Q: What is the target?

A: It is ParE, a plasmid stabilization system protein from Opitutaceae, possibly just one domain of it.

Q: The binder is a nanobody, numbered sequentially along its chain, and these are the starting sequences.

Target: MKASFNRLAEAELIAAARYLQTEAGLGREFLNEYQAWEGRTRRFPASCPEIAPGVRCGFLKRFKYHVTYTIRGDTLRILYVRSARQAPLRNLLRG

Nanobody: QVQLQESGGGLVQPGGSLRLSCAASGTDIEFSAMGWYRQAPGKERELVASISVVSTTNYAESVEGRFTISRDNVKNTLYLQMNSLKPEDTAMYYCRDEIDGSWGQGTQVTVSS

A model of the two together, with the target as the first chain:
């Protein structure tokens, strides 16, 4: 199955990687964890719990980030990438 | 300030190959998403290839299998390897930082007998 990003979700992933690189020199390690998570989730797209109808949320355990996504045909569609320290999402309006 | 400089364009015969380069400054392309676009005379600028921050690539259907986007994070340089070139590939080619929105000035590719 393929993966694609909502434009804002990709910007969030990049901002997180840049932040972690600046603060701790760990930007590449964060991207590696994301990639491993994405690889597993592309193989088992229904493995992460639903947080709304058709919207699922995975967790990057090392860096404490949530990745919110939908399954769109043969595509894993990434909607949000947010630190677990951020406030919970109130509205899931991205496509 | 992001600055992008394309090079490697030129005149080539059908079936030939070129490699375009895009040297970046003011941004770290390792932590960005990058794209190659092209614009033929009288046509709109169109996406040719993109590479995400996690190196996932996408290609326009018209170039898939013939073109390869890549990057060298040490040189901070984006590449487009163009093989099996056709007259229809004749265009000005632009590099773009997809997050910042910055464009390069372009490099001309001309495929002619």
């Amino acid at each position: 199955m393929k993966a694609s990003f909502n434009r804002l979700a990709e910007a969030e992933l990049i901002a997180a990687a840049r932040y972690l690189q600046t603060e701790a020199g760990l930007g590449r390690e964060f991207l590696n964890e994301y990639q491993a998570w994405e690889g597993r989730t592309r193989r088992f797209p229904a493995s992460c719990p639903e947080i709304a109808p058709g919207v699922r949320c995975g967790f990057l355990k090392r860096f404490k980030y949530h990745v919110t996504y939908t399954i769109r045909g043969d595509t894993l569609r990434i909607l949000y990438v947010r630190s677990a320290r951020q406030a919970p999402l109130r509205n899931l309006l991205r496509g | 300030q992001v600055q992008l400089q394309e090079s490697g364009g030129g005149l080539v015969q059908p079936g030939g190959s070129l490699r375009l380069s895009c040297a970046a400054s003011g941004t770290d392309i390792e932590f960005s998403a990058m794209g190659w676009y092209r614009q033929a005379p009288g046509k709109e600028r169109e996406l040719v290839a993109s590479i995400s921050v996690v190196s996932t690539t996408n290609y326009a259907e018209s170039v898939e299998g013939r073109f390869t986007i890549s990057r060298d994070n040490v040189k901070n340089t984006l590449y487009l390897q163009m093989n099996s070139l056709k007259p229809e590939d004749t265009a000005m080619y632009y590099c773009r930082d997809e997050i910042d929105g910055s464009w390069g000035q372009g490099t001309q590719v001309t495929v002619s007998s």

Where does it sit?

A: It lies on a mostly helical surface, where the target's Leu13, Ile14, Ala17, Leu31 and Tyr34 offer hydrophobic packing among the charged Glu10, Arg18 and Arg28. All structures and effects here are computed rather than measured, each effect reflecting how a model rates the predicted interface. Every mutant is compared with the parent, the best design so far.

Q: What do p.Ile29Val in CDR1 and p.Ser52Thr in CDR2 do?

A: Predicted binding is much weaker. Binder Ile29 has no stable target contact and Ser52 only grazes target Glu10. The mutant has no reliable pose, and such sparse contacts do not explain why.

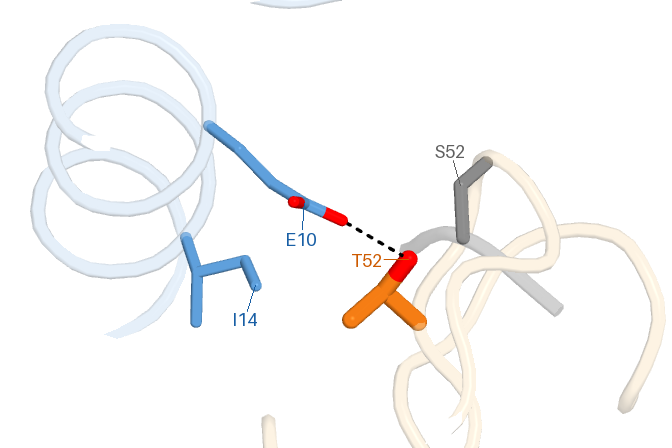
The p.Ser52Thr site is shown near target Glu10 and Ile14, with the old side chain gray, the new one orange and target residues blue. These views use one predicted model apiece and draw its polar contacts as dashes; the text follows the consensus of the predictions, so the two can differ.

Q: What about p.Ser52Thr with p.Met34Leu in CDR1 and p.Ser55Asp in CDR2?

A: These are expected to reduce affinity greatly. Neither Met34 nor Ser55 of the binder holds the target steadily, so the contacts give no reason why the pose becomes uncertain.

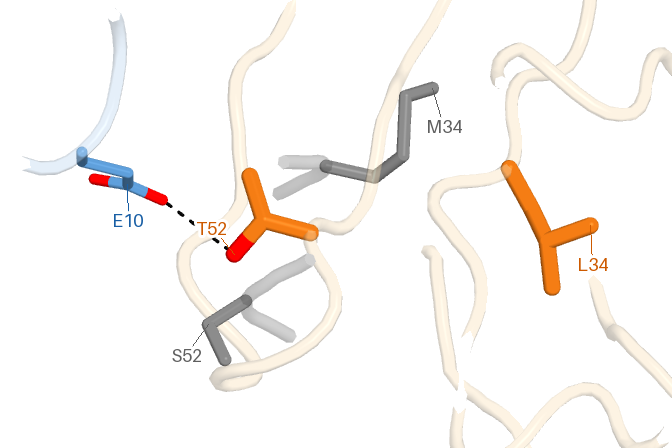
Substitutions p.Ser52Thr and p.Met34Leu appear with target Glu10.

Q: And p.Met34Leu and p.Ser52Thr with p.Gly101Glu in CDR3?

A: Predicted binding is again far weaker, with no dependable pose. Binder Gly101 has no regular contact to lose. These failures share Thr52, but none tests it alone.

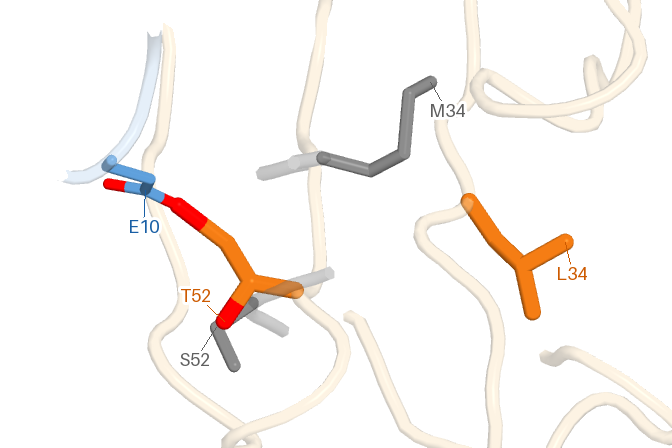
Target Glu10 is drawn with p.Ser52Thr and p.Met34Leu.

Q: What if p.Met34Leu and p.Gly101Glu accompany p.Glu30Tyr in CDR1?

A: This is expected to enhance affinity, and the mutant becomes the parent. Binder position 30 trades a salt bridge with target Arg28 for packing against Arg28 and Leu31, as suits an aromatic ring. Binder Leu34 makes no steady contact, and Glu101 just brushes target Arg7.

Elsewhere, binder Phe31 gains packing with target Arg28, Ser32 a hydrogen bond to Arg18, and Val54 packing with Phe5. No single substitution can be credited.

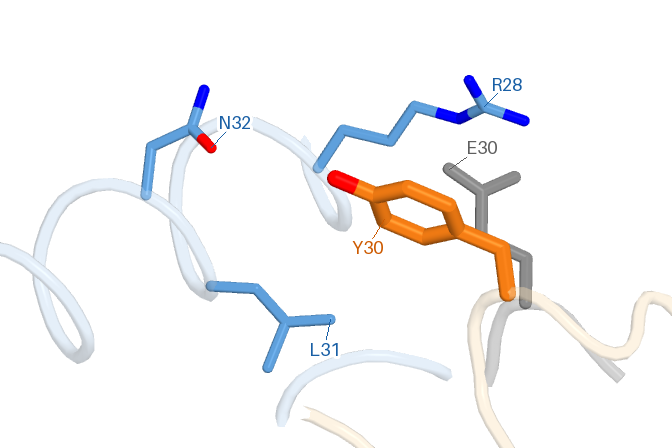
Substitution p.Glu30Tyr is shown beside target Arg28, Leu31 and Asn32.

Q: How do p.Phe31Tyr in CDR1 and p.Val53Leu in CDR2 fare?

A: Predicted binding becomes much weaker, and no trustworthy pose emerges. In the parent, Phe31 nestles among target Ala17, Arg18, Gln21, Gly27, Arg28 and Leu31, its backbone hydrogen bonding to Arg18. Binder Val53 covers target Leu13, Ile14 and Leu31, with a backbone hydrogen bond to Glu10. An added hydroxyl or a longer branch may crowd these spots.

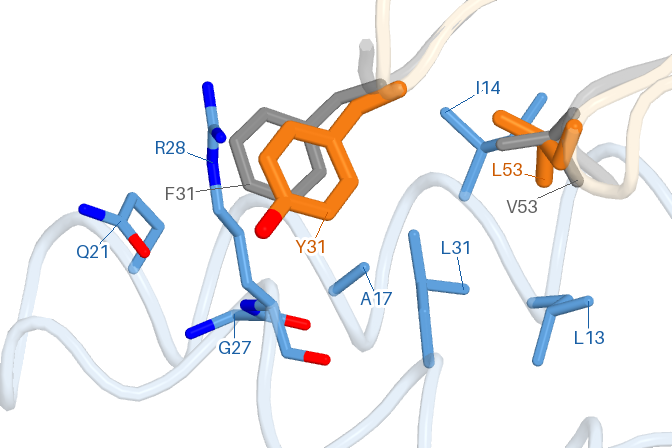
Substitutions p.Phe31Tyr and p.Val53Leu are laid onto the parent's pose near target Leu13, Ile14, Ala17 and Leu31.

Q: Suppose p.Phe31Tyr comes with p.Asp28Gly and p.Ala33Ser, all in CDR1?

A: A large reduction in affinity is expected, and the model cannot place the nanobody with confidence. Binder Asp28 only skims target Arg28, as Ala33 does Glu10 and Ile14. That makes Tyr31 the likelier cause, though glycine could also loosen the loop.

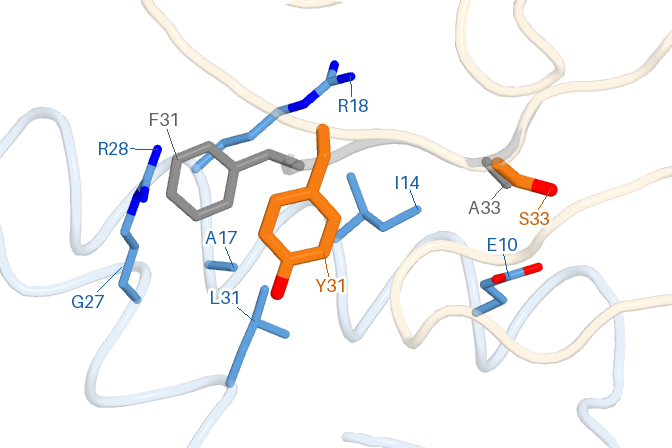
Substitutions p.Phe31Tyr and p.Ala33Ser are overlaid on the parent's pose by target Glu10, Ile14, Ala17 and Arg18.

Q: What of p.Asp28Trp with p.Ile99Asp in CDR3?

A: The pair is expected to reduce affinity sharply, leaving no clear pose. Binder Ile99 rests on target Ala11 and Ile14, a nonpolar patch that probably suits a carboxylate poorly. The bulky Trp28 may also contribute.

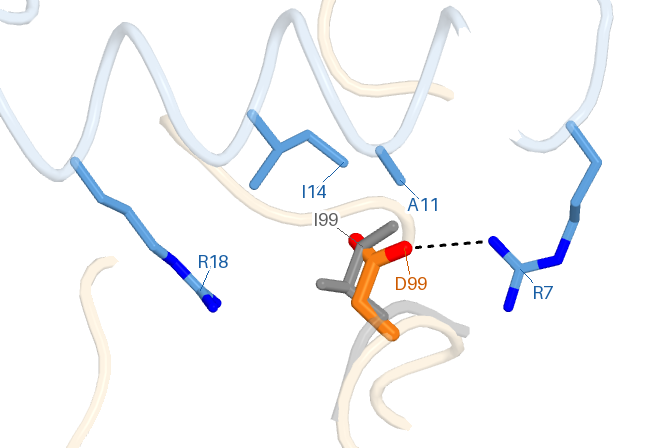
Target Arg7, Ala11, Ile14 and Arg18 surround p.Ile99Asp.

Q: How about p.Val53Tyr and p.Thr56Leu in CDR2, plus p.Ile99Trp?

A: Predicted binding is far weaker, and the pose is unresolved. Binder Thr56 hardly reaches target Ala3, but Val53 and Ile99 both pack against target Ile14, where large rings may not fit.

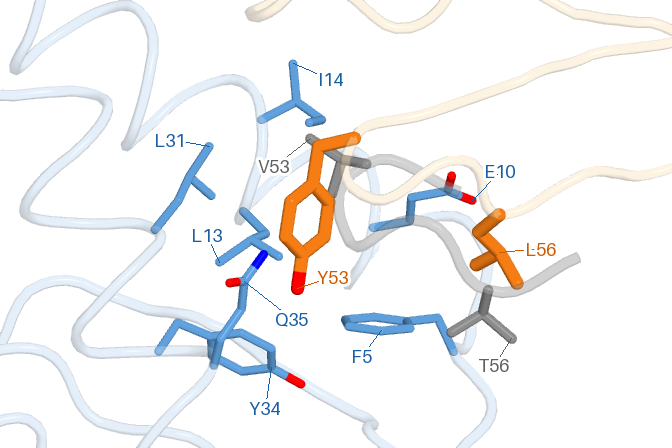
Substitutions p.Val53Tyr and p.Thr56Leu appear with target Phe5, Leu13, Ile14 and Leu31.

Q: And p.Val53Tyr and p.Ile99Trp with p.Ser52Leu?

A: Here too, affinity is expected to fall steeply, without a credible pose. Leucine adds bulk where binder Ser52 lightly meets target Phe5 and Glu10, but the shared aromatic pair is the stronger suspect.

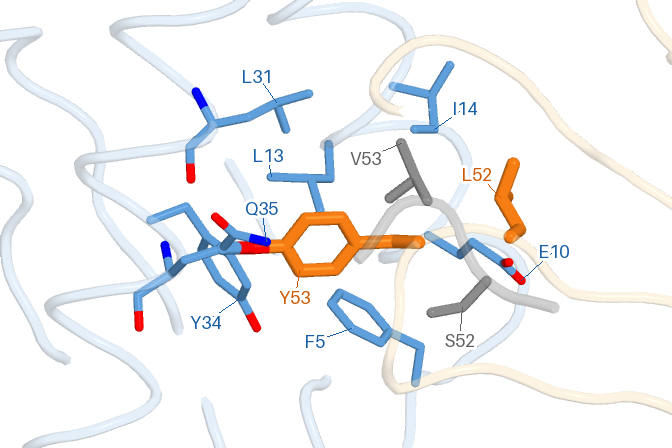
Substitutions p.Val53Tyr and p.Ser52Leu are drawn near target Phe5, Glu10, Leu13 and Ile14.

Q: What happens with p.Ser52Tyr and p.Val54His in CDR2 and p.Asp100Arg in CDR3?

A: Much weaker binding is predicted, with no settled pose. In the parent, Val54 packs against target Phe5, Tyr34 and Gln35, and Asp100 forms a salt bridge with target Arg18. Two rings could crowd CDR2, while binder Arg100 could repel that arginine.

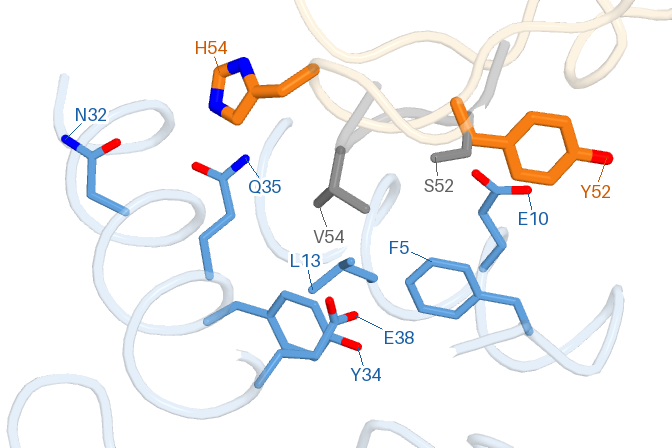
Substitutions p.Val54His and p.Ser52Tyr are laid onto the parent's pose beside target Phe5, Glu10, Tyr34 and Gln35.

Q: What about p.Tyr30His and p.Ser32Ala in CDR1, with p.Ser52Gly?

A: These are expected to reduce affinity greatly, and the pose shifts. Binder His30 gives up packing with target Arg28 and Leu31 and only grazes Gln35. Binder Ala32 lacks the hydroxyl to bond with target Arg18, and Gly52 just skims Glu10 and Ile14.

Binder Phe31 also loses target Ala17 and Arg18. New contacts, from binder Thr27 to target Arg28, Phe31 to Gln35 and Ala33 to Ile14, apparently do not compensate.

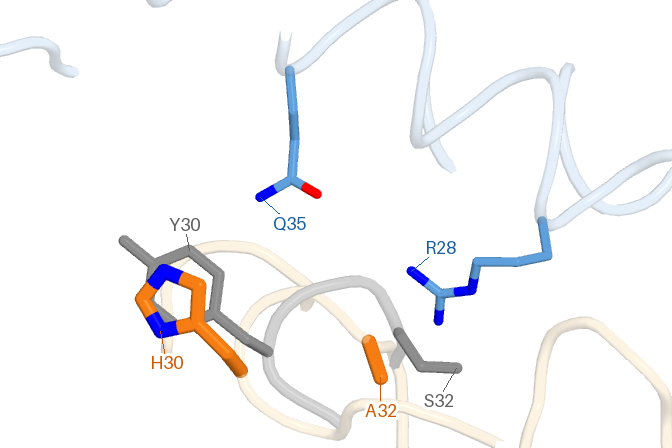
Substitutions p.Tyr30His and p.Ser32Ala are shown with target Arg28 and Gln35, the parent laid onto the mutant's pose.

Q: What does p.Ser52Thr do alongside p.Asp100Thr?

A: Predicted binding is stronger, making this the new parent. With its extra methyl group, binder Thr52 packs against target Phe5 and Glu10, which serine scarcely reached. Binder Thr100 loses the salt bridge to target Arg18, while Thr27 regains a hydrogen bond to it. Given the earlier failures, any benefit from Thr52 seems to depend on the surrounding sequence.

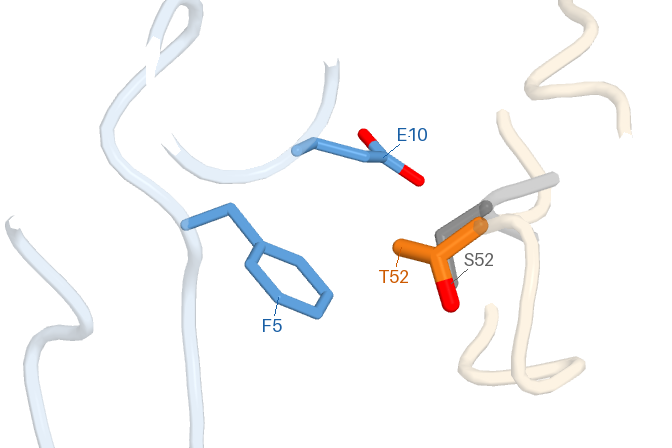
Substitution p.Ser52Thr is shown against target Phe5 and Glu10.

Q: How do p.Thr27Ala, p.Tyr30Asn and p.Ala33Phe in CDR1 fare?

A: Far weaker binding is predicted, in a different pose. Binder Ala27 loses the hydrogen bond to target Arg18 and leans on Arg28. Binder Asn30 leaves target Arg28 and Leu31, only brushing Gln35, while Phe33 packs on target Ile14. That ring may displace a loop that has also lost two holds.

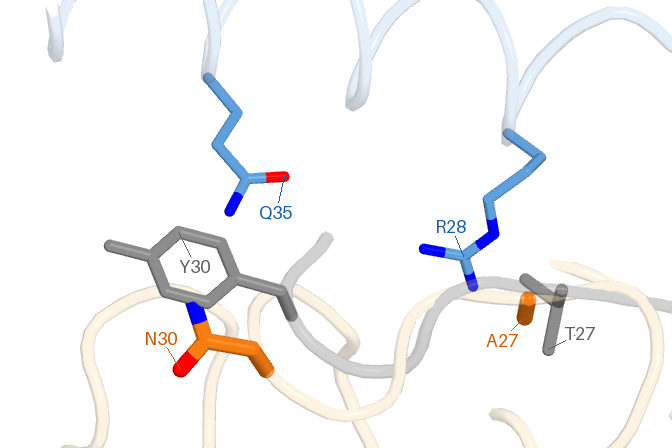
Substitutions p.Tyr30Asn and p.Thr27Ala appear with target Arg28 and Gln35, the parent overlaid on the mutant's pose.

Q: And p.Asp28Ile with p.Thr52Ser?

A: The pair is expected to reduce affinity. Binder Ser52 loses the packing with target Phe5 and only grazes Glu10, although Val53 now packs on Glu10. Binder Ile28 keeps a faint contact with target Arg18 but none with Arg28. Losing either the methyl group or the negative charge near those arginines could be responsible.

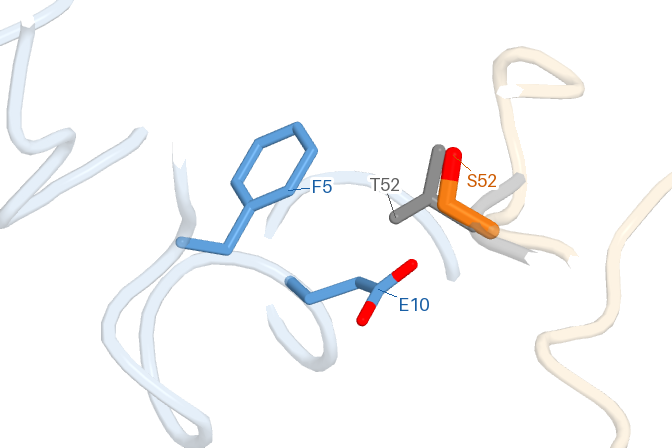
Target Phe5 and Glu10 are drawn beside p.Thr52Ser.

Q: What about p.Phe31Trp, p.Val54Ile and p.Ile99Thr?

A: Predicted binding is much weaker, and no reliable pose remains. All three alter the binder's hydrophobic contacts. Tryptophan may overfill the space by target Ala17 and Gly27, isoleucine may crowd Tyr34, and threonine offers Ala11 and Ile14 less nonpolar surface.

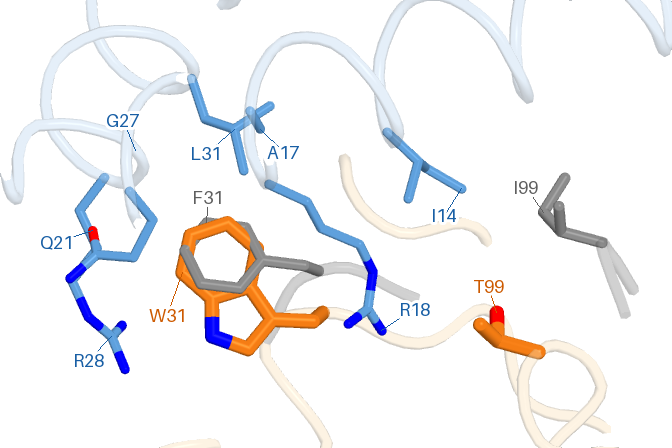
Substitutions p.Phe31Trp and p.Ile99Thr are shown with target Ile14, Ala17, Arg18 and Gly27.

Q: What comes of p.Tyr30Glu with p.Ser55Asp and p.Asn58Asp in CDR2?

A: They are expected to enhance affinity and are carried forward. Binder Glu30 restores the salt bridge to target Arg28 and packs against it, giving up Leu31, while binder Phe31 loses its packing with Arg28. Neither new aspartate touches the target steadily, so any contribution from them is probably indirect. The earlier gain may therefore have owed little to Tyr30.

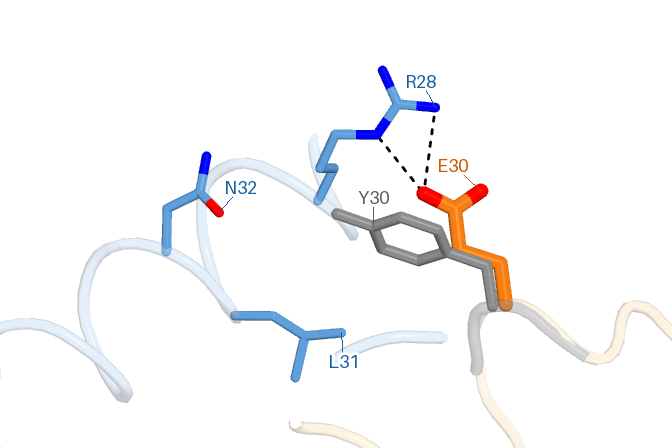
Substitution p.Tyr30Glu is drawn with target Arg28, Leu31 and Asn32.

Q: Which design is best overall?

A: That last mutant, with a confidently modelled interface and far stronger predicted binding than the start. It carries p.Met34Leu, p.Ser52Thr, p.Ser55Asp, p.Asn58Asp, p.Asp100Thr and p.Gly101Glu.

Its sequence is: QVQLQESGGGLVQPGGSLRLSCAASGTDIEFSALGWYRQAPGKERELVASITVVDTTDYAESVEGRFTISRDNVKNTLYLQMNSLKPEDTAMYYCRDEITESWGQGTQVTVSS

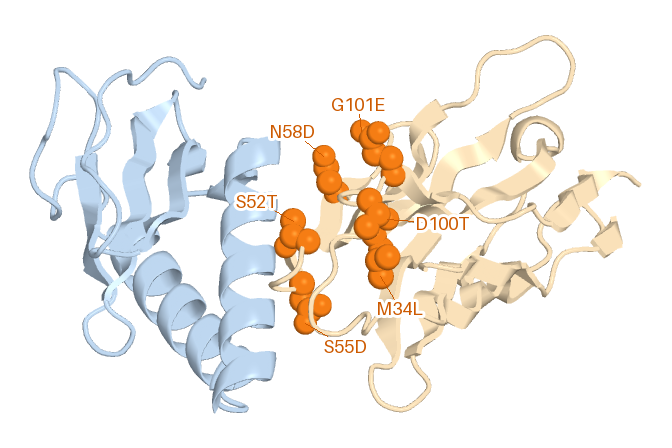
The final complex shows the target in pale blue and the binder in pale orange, with side chains that differ from the start as orange spheres.

Q: What does this target want from a binder?

A: The predictions favor a closely fitted hydrophobic core: binder Phe31 by target Ala17 and Leu31, Val53 on Leu13 and Ile14, Val54 on Phe5 and Tyr34, and Ile99 on Ala11 and Ile14. In this setting, a compact Thr52 adds packing against target Phe5 and Glu10.

They also favor polar partners for the target's arginines. Binder Thr27, Ser32 and the backbones of Asp28 and Phe31 hydrogen bond to target Arg18. Binder Glu30 pairs with target Arg28, though tyrosine is also accommodated there.

They argue against larger or more polar side chains at binder positions 31, 53, 54 and 99, bulk at 33 or 52, and removing the hydroxyls at 27 and 32. Since substitutions always come in groups, these are inferences from combinations.